Optimising an antibody Fv against a Sel1 repeat family protein: a residue-by-residue walkthrough

The target is a Sel1 repeat family protein from Avibacterium paragallinarum (the sequence may be one domain of it). The binder is an antibody Fv, a VH paired with a VL.

Target sequence: MVLLSFTVLGATPVFSQLNEDLIEQAILSGGEPLQQAFEAADRGEWHKAAKLFPPLAEQGNVGAQFMLAAMFNEGMGVKQDFQQATKWYAKAAEQGLAEAQFSLANAYHEGKGVKTR

Starting binder: VH: DVQLQESGPSLVKPSQTLSLTCSVTGDSITSDSWSWIRKFPGNRLEYMGYVDTNGNAYYNPSLKSRISITRDTSKNQYYLDLNSVTTEDTATYYCANLSRDYWGQGTLVTVSA VL: DIVLTQSPATLSVTPGNSVSLSCRASQSVFIFLHWYQQKSHESPRLLIKYIYKRPSGIPSRFRGRGRGTRFRLSINSVETEDFGMYFCQQSFFGKFTFGGGTKLEIK

Structure prediction before any mutation:
Amino acid sequence: MVLLSFTVLGATPVFSQLNEDLIEQAILSGGEPLQQAFEAADRGEWHKAAKLFPPLAEQGNVGAQFMLAAMFNEGMGVKQDFQQATKWYAKAAEQGLAEAQFSLANAYHEGKGVKTR
Amino acid sequence: DVQLQESGPSLVKPSQTLSLTCSVTGDSITSDSWSWIRKFPGNRLEYMGYVDTNGNAYYNPSLKSRISITRDTSKNQYYLDLNSVTTEDTATYYCANLSRDYWGQGTLVTVSA
Amino acid sequence: DIVLTQSPATLSVTPGNSVSLSCRASQSVFIFLHWYQQKSHESPRLLIKYIYKRPSGIPSRFRGRGRGTRFRLSINSVETEDFGMYFCQQSFFGKFTFGGGTKLEIK
Repeated sequence: MVLLSFTVLGATPVFSQLNEDLIEQAILSGGEPLQQAFEAADRGEWHKAAKLFPPLAEQGNVGAQFMLAAMFNEGMGVKQDFQQATKWYAKAAEQGLAEAQFSLANAYHEGKGVKTR
Repeated sequence: DVQLQESGPSLVKPSQTLSLTCSVTGDSITSDSWSWIRKFPGNRLEYMGYVDTNGNAYYNPSLKSRISITRDTSKNQYYLDLNSVTTEDTATYYCANLSRDYWGQGTLVTVSA
Repeated sequence: DIVLTQSPATLSVTPGNSVSLSCRASQSVFIFLHWYQQKSHESPRLLIKYIYKRPSGIPSRFRGRGRGTRFRLSINSVETEDFGMYFCQQSFFGKFTFGGGTKLEIK
């Protein structure tokens, strides 16, 4: 580890501010592909959602990362896979999404898709 | 334009099965998911369940032992059967598609001896 | 099961004043929290989708706020046509539930 200081620079943690902006932007001004993916999930079109979310999640879209994680956690449109769920929750949590941070904490508490040692 | 209309009895006796039909026009029922919702006399709404594009049904756990939602794609209709009703099942029953905000007009079903 | 708790059960307001209605989820529903209005003798009507989004035709005096587990519906300058029942509803992963509702009535 080169420097602990660059991971915790003197600024206060801004996770909650970043998370608030990211969610609101995704809903109110988010791009068409992301909106289509959320609509597929809302309509229960899980196989369509499973095609739409992965490229957005790979591109770093935090909403898509969280949704893909939740889909793997519940087995909706994809085969249930707690390891994949935790992987995508971790990526969204690293971007400051509080919902993902909470879901990741639950995975550790329940030992789902994580190594507890 | 999509329209939903409920039909069925307005009075059902306790212990009988409540059976309702939703007729859908303006869209195919295989292209979306379709729900049943009820409103009790105290204005509380309860989501009962839905049938998906493949014909699989999903139910509110509180009703799971008594409820069946099915469809007939040739008639473009879907159905609610609620077994073993009591007076507590008296409600206005709606067929709906929540994601597109399509609702029937609702039908009042009274369960009374 | 995800439980939605709405408060207050009844809210009395003089037209022209503003109100805020609360909805709390027992666990996160992410963005999948919606608000419905039901006036007497009418079917429910969608007011707000995905916490914040007003469908076409919904007046701008209706505004949604919140995230995660805590949500509010604001009505600025209540009009006489706004009286009725208000429900929050969640659609997270096919686990559709409604809140118990808030009755908005004239003071």

All structures and all changes in binding here are computed, not measured, so whether any of these designs really binds is unknown. Numbering runs sequentially along each chain, not by an antibody scheme.

The site is mostly helical and has two characters. One part is greasy: target Ile23, Ile27, Phe38, Phe66, Met67, Ala70 and Met71. Around it sit acidic residues, target Asp42, Glu45, Glu74 and Glu99, with Arg43 as a basic exception. In the starting model the VL makes the main contacts. VL Phe30, Ile31, Phe32, Tyr52 and Phe93 cover greasy surface, VL Lys49 and Tyr50 hold Asp42 along with Ser91, VL Arg67 pairs with Glu99, and VL Lys95 pairs with Glu74. Each variant below is compared with the template, meaning the best design so far.

1. VL p.Phe32Lys in the binder: predicted to weaken binding to the target. Position 32 is in CDR-L1, where the template's Phe rests against target Met67. The modelled Lys still touches Met67, adds Phe38 and a hydrogen bond to its backbone, and forms a salt bridge with target Asp42. But VL Lys49 loses its own salt bridge with Asp42, and VL Phe93 lets go of Trp46 and Ala70. A likely reason is that the new charge duplicates one already in place and gives up an aromatic ring. The template stays as it was.

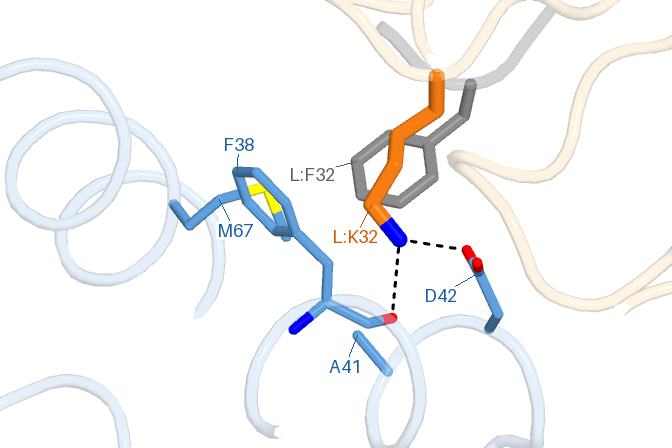
Close-up of VL p.Phe32Lys, with the old side chain in gray, the new one in orange and target residues Phe38, Ala41, Asp42 and Met67 in blue. Here and below, any dashes link polar atoms that lie close in one sampled model; some don't hold up in repeat predictions, and the text doesn't count them.

2. VH p.Ser99Ala, compared with the template, is predicted to preserve affinity for the target. Ser99 lies in CDR-H3 and only grazes target Asp42 and Arg43. Ala grazes the same two residues. The change removes a hydroxyl, and since that hydroxyl has no clear partner on the target, its loss probably costs little. The variant is not carried forward.

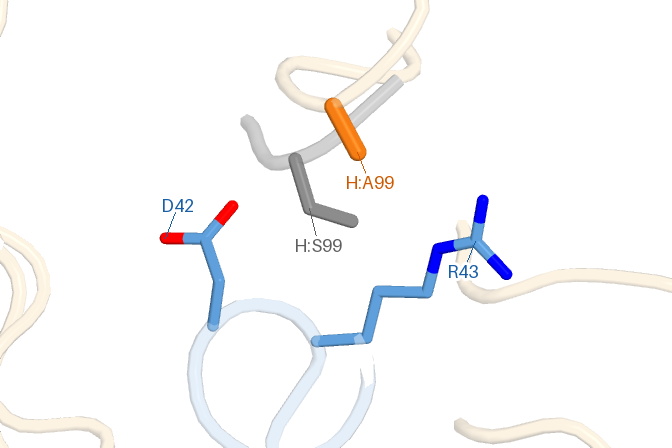
Close-up of VH p.Ser99Ala beside target residues Asp42 and Arg43.

3. If VL p.Phe32Leu is engineered into this binder, the prediction is that the target will find it an unchanged partner. Leu keeps the contact with target Met67 that Phe makes, and the neighbouring VL Phe30 picks up target Leu97. One greasy side chain replaces another, which plausibly explains why so little moves. The template keeps Phe32.

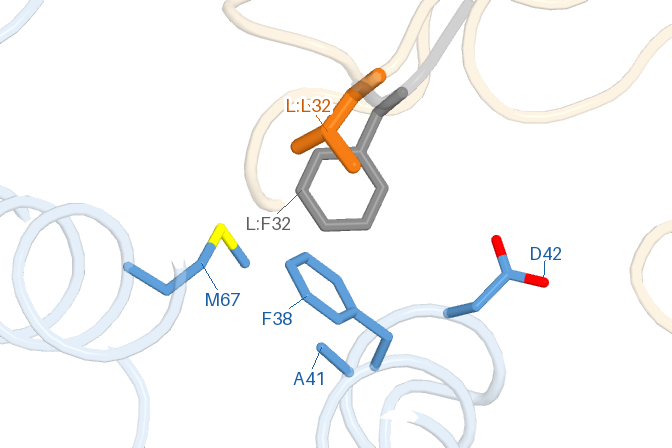
Close-up of VL p.Phe32Leu, with target residues Phe38, Ala41, Asp42 and Met67 drawn.

4. When VL p.Phe30Tyr and VL p.Phe32Thr are introduced together into the template, binding to the target is predicted to be weakened. Both positions are in CDR-L1. Phe30 starts out touching target Ile23, Phe38, Phe66, Met67 and Glu99, whereas Tyr30 keeps only Phe66. Thr32 has no lasting contact, so the touch on Met67 goes too. VH Asp32 gains a contact with target Arg43. The pair probably suffers from lost greasy contact, but the two changes came together, so the share of each is unknown. Neither is kept.

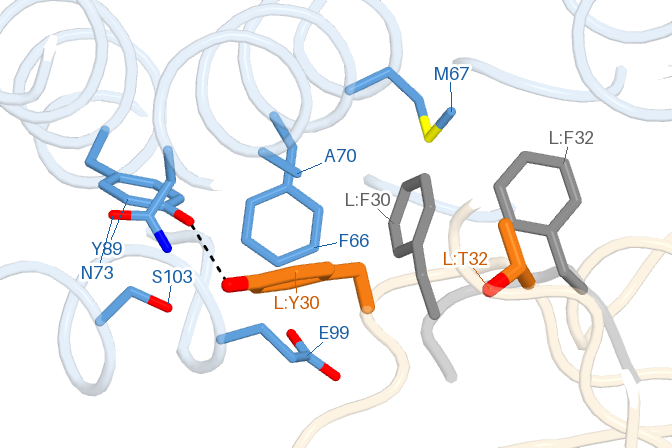
Close-up of VL p.Phe30Tyr and VL p.Phe32Thr, with target residues Phe66, Met67, Ala70, Asn73, Tyr89, Glu99 and Ser103 drawn.

5. VL p.Phe32Ile in the binder: predicted to weaken binding to the target. The puzzle is that the contacts look no poorer. Ile still touches target Met67, VL Phe30 adds Leu97, and new hydrogen bonds appear from VH Ser33 to target Glu45 and from VL His34 to target Asp42. Nothing in these contacts explains the drop, or why Ile should fare worse than the similarly greasy Leu. The template is unchanged.

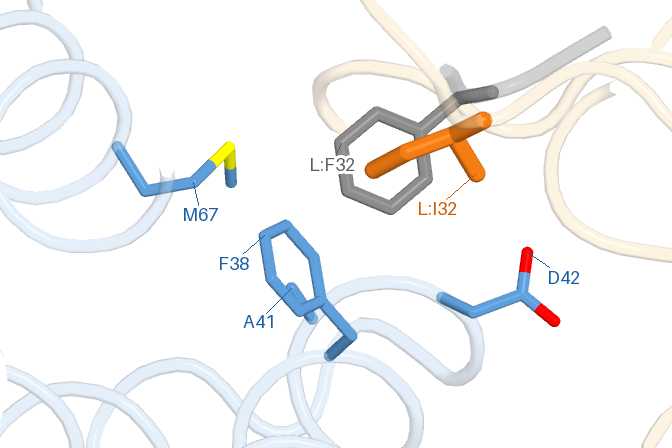
Close-up of VL p.Phe32Ile, with target residues Phe38, Ala41, Asp42 and Met67 drawn.

6. VL p.Phe32Tyr, compared with the template, is predicted to enhance affinity for the target. Tyr keeps the contact with target Met67, extends it to Phe38 and Asp42, and makes a hydrogen bond to the backbone of Phe38. VL Arg67 also reaches target Ser16, while VH Asp32 now sits near target Glu45, a pairing of like charges. The gain probably comes from keeping an aromatic ring while adding a polar group, with no extra charge. This variant becomes the new template, so position 32 is now Tyr.

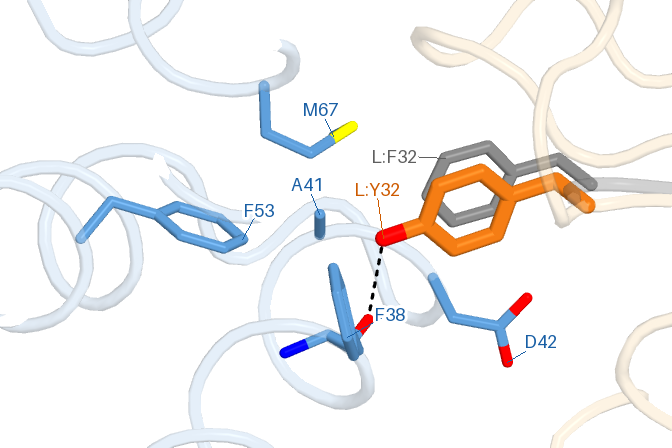
Close-up of VL p.Phe32Tyr, with target residues Phe38, Ala41, Asp42, Phe53 and Met67 drawn.

7. If VH p.Asp52Thr is engineered into this binder, the prediction is that the target will find it an unchanged partner. Asp52, in CDR-H2, has no lasting contact in the template. Thr52 touches target Glu45, and several hydrogen bonds to that same Glu45 appear: one from VH Ser33, and two from VH Thr53, through its backbone and its side chain. VH Asp32 also moves out of its uneasy closeness to Glu45. On paper this should help, and the contacts don't say why it does not. Asp52 stays.

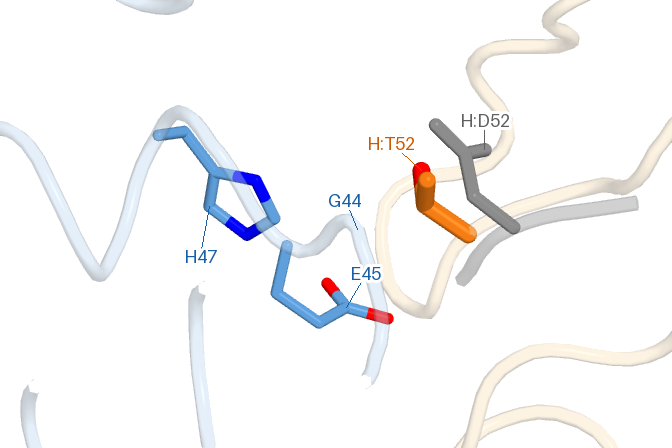
Close-up of VH p.Asp52Thr, with target residues Gly44, Glu45 and His47 drawn.

8. When VH p.Ser31Asn and VH p.Ser99His are introduced together into the template, binding to the target is predicted to be left essentially unchanged. Ser31, in CDR-H1, only brushes target Glu45, and Asn31 loses even that. His99, in CDR-H3, rests more firmly against target Arg43 than Ser did. A small loss and a small gain may cancel, though the pair cannot show what either does alone. Neither is carried forward.

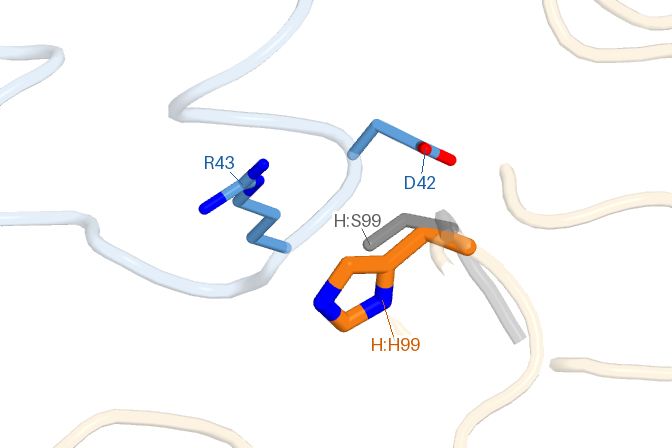
Close-up of VH p.Ser99His, one of the two changes in this variant, with target residues Asp42 and Arg43 drawn.

9. VL p.Ile31Asp in the binder: predicted to weaken binding to the target, and by a large margin. In the template, Ile31 of CDR-L1 sits against target Ile27 and Phe38. With Asp there, the modelling no longer settles on a trustworthy arrangement of the two partners, so no new contacts can be described. The likely reason is simple: a negative charge is a poor substitute for a greasy side chain facing greasy neighbours. Ile31 stays.

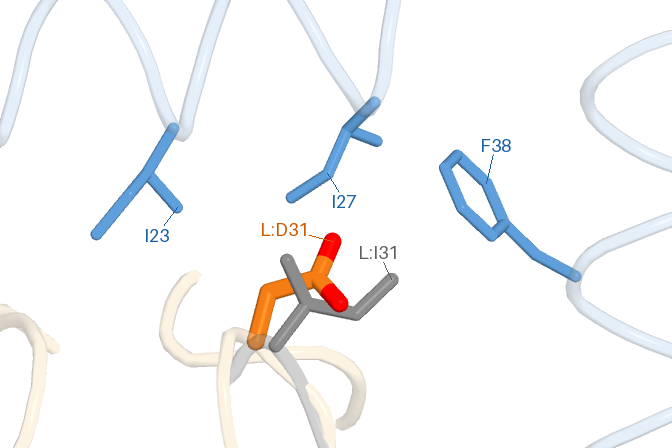
Close-up of VL p.Ile31Asp, laid onto the earlier design's pose, with target residues Ile23, Ile27 and Phe38 drawn.

10. VH p.Ser31Leu, compared with the template, is predicted to reduce affinity for the target. Leu31 grazes target Glu45 just as Ser31 does, and the close approach of VH Asp32 to Glu45 disappears, which ought to help if anything. One possible reason is that a greasy side chain at this edge, next to an acidic residue, finds nothing suitable to cover. The contacts are too thin to be sure. Ser31 is retained.

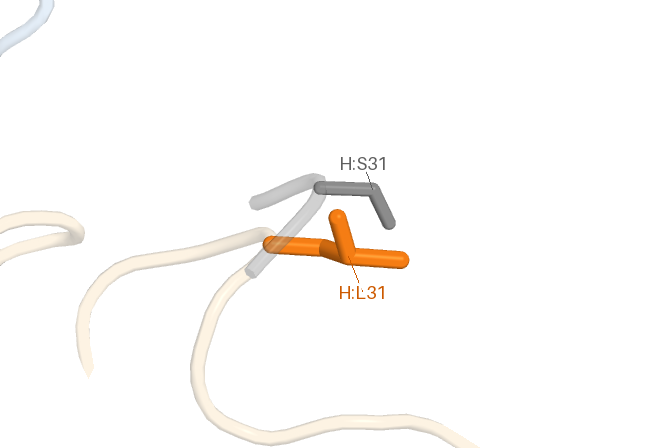
Close-up of VH p.Ser31Leu, where no target residue is close enough to be drawn.

11. If VL p.Tyr52Ser and VL p.Lys95Arg are engineered together into this binder, the prediction is that the target will find it a tighter partner. Tyr52, in CDR-L2, touches target Glu24 and Ile27 in the template, and Ser52 gives up both. In CDR-L3, Arg95 only skims target Glu74, as Lys95 did, keeping the positive charge. The gains are on the other chain: VH Ser33 hydrogen-bonds to target Glu45, and VH Tyr50 to Trp46 and the backbone of Gly44. VL Arg67 loses Ser16. Perhaps these polar VH contacts outweigh the lost Tyr, but which change matters is unresolved. Both enter the new template.

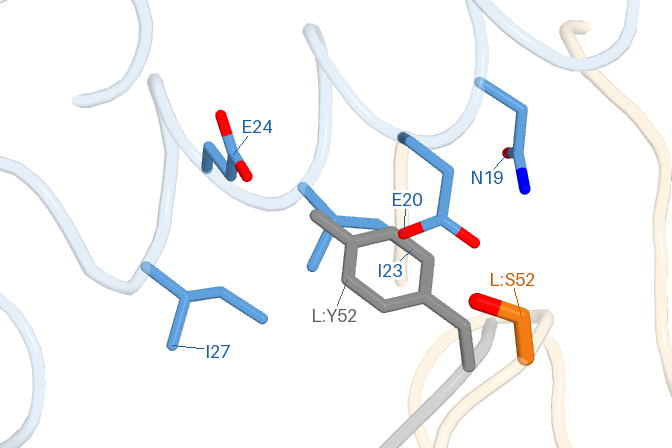
Close-up of VL p.Tyr52Ser, one of the two changes in this variant, with target residues Asn19, Glu20, Ile23, Glu24 and Ile27 drawn.

12. When VL p.Phe93Met is introduced into the template, binding to the target is predicted to be improved. Phe93, in CDR-L3, touches target Ala70 and Glu74. Met93 reaches those two and also Trp46, Met67 and Met71. On the VH side, Thr53 loses a hydrogen bond to target His47, and Asn54 loses its contact with the same residue. The likely reason is that a long, flexible, greasy side chain covers this mostly greasy patch more fully than the ring did. Met93 joins the template.

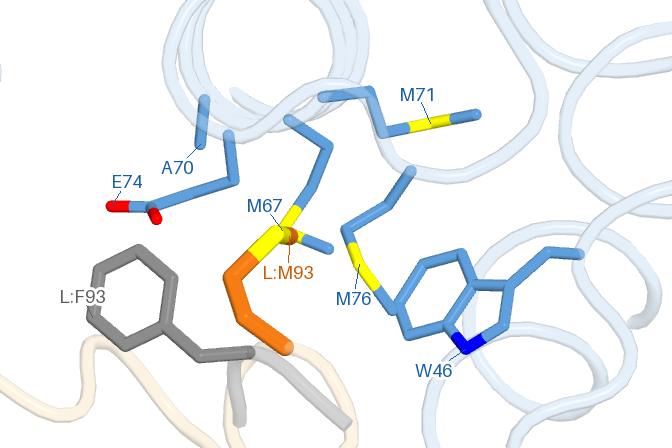
Close-up of VL p.Phe93Met, with target residues Trp46, Met67, Ala70, Met71, Glu74 and Met76 drawn.

13. VH p.Ser99Phe in the binder: predicted to leave binding to the target as is. Ser99 now rests against target Arg43, and Phe99 spreads further, over Glu39, Asp42 and Arg43. Nearby, VL Tyr50 gains a hydrogen bond to Asp42 while VL His34 loses one. The ring's added contact is with charged residues, not a greasy pocket, which may be why it earns nothing. Ser99 stays.

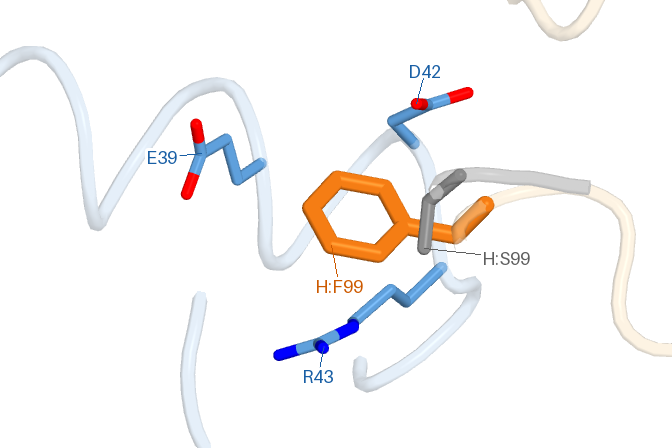
Close-up of VH p.Ser99Phe, with target residues Glu39, Asp42 and Arg43 drawn.

14. VL p.Ser91Asp, compared with the template, is predicted to reduce affinity for the target severely. Ser91, in CDR-L3, hydrogen-bonds to target Asp42. With Asp91 the modelling again fails to give a dependable complex, so there are no new contacts to read. Placing a second negative charge where Ser meets Asp42 probably creates repulsion. Ser91 is kept.

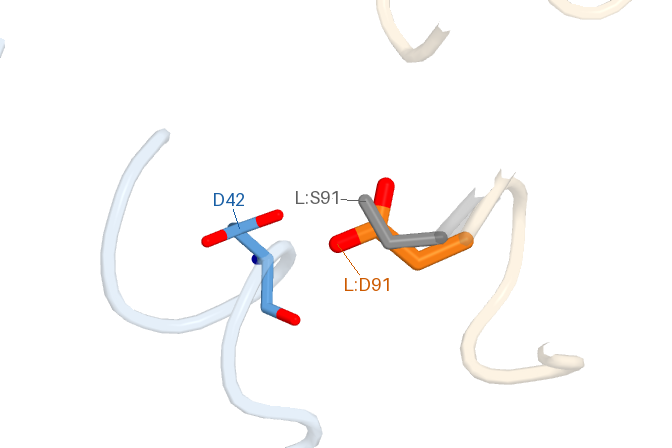
Close-up of VL p.Ser91Asp, laid onto the earlier design's pose, with target residue Asp42 drawn.

15. If VL p.Ile51Leu is engineered into this binder, the prediction is that the target will find it an unchanged partner. Ile51, in CDR-L2, has no lasting contact with the target, and Leu51 merely skims Glu24. VL Phe30 adds Ile27 and VL Ile31 adds Leu28. Swapping greasy residues of equal size at the rim probably offers little to gain. Ile51 remains.

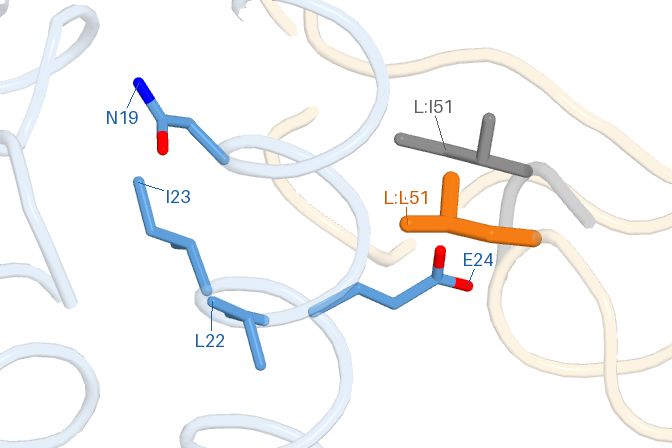
Close-up of VL p.Ile51Leu, with target residues Asn19, Leu22, Ile23 and Glu24 drawn.

The best design overall is therefore the template from variant 12, which carries VL p.Phe32Tyr, p.Tyr52Ser, p.Lys95Arg and p.Phe93Met. It is predicted to bind far better than the starting binder, and its interface is modelled with confidence.

Final binder: VH: DVQLQESGPSLVKPSQTLSLTCSVTGDSITSDSWSWIRKFPGNRLEYMGYVDTNGNAYYNPSLKSRISITRDTSKNQYYLDLNSVTTEDTATYYCANLSRDYWGQGTLVTVSA VL: DIVLTQSPATLSVTPGNSVSLSCRASQSVFIYLHWYQQKSHESPRLLIKYISKRPSGIPSRFRGRGRGTRFRLSINSVETEDFGMYFCQQSFMGRFTFGGGTKLEIK

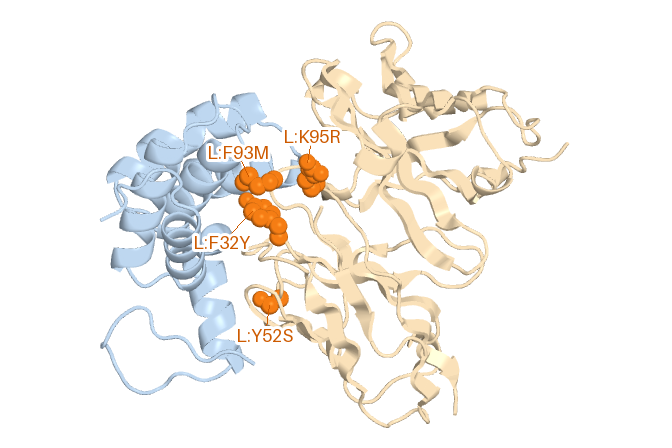
The whole final complex, with the target in pale blue, the binder in pale orange and the side chains that differ from the start as orange spheres.

What does this target want from a binder? The predictions favor a VL that covers the greasy helical surface and meets the acidic residues with neutral or positive partners. At VL 32 they favor Tyr, an aromatic with a polar group. Leu only matches Phe there, while Lys and Ile do worse. At VL 93 they favor Met over Phe against target Trp46, Met67, Ala70 and Met71. VL Ile31 should stay greasy, since Asp there is predicted to be very damaging. VL Phe30 is best left alone, though its only test came paired with a change at 32.

Around target Asp42, the final model uses VL Ser91, His34 and Lys49. Ser91 should not become acidic; the other two were never varied. VL Arg67 pairs with target Glu99 and is also untested. Ser52 and Arg95 in the VL are favored as a pair only.

The VH supplies polar contacts to target Gly44 and Glu45 through Ser33, Tyr50 and Thr53. VH 99 tolerates Ala and Phe without gain, and VH 31 does not welcome Leu. Above all, avoid putting negative charge against the greasy patch or beside Asp42, and don't assume that extra contacts mean tighter predicted binding.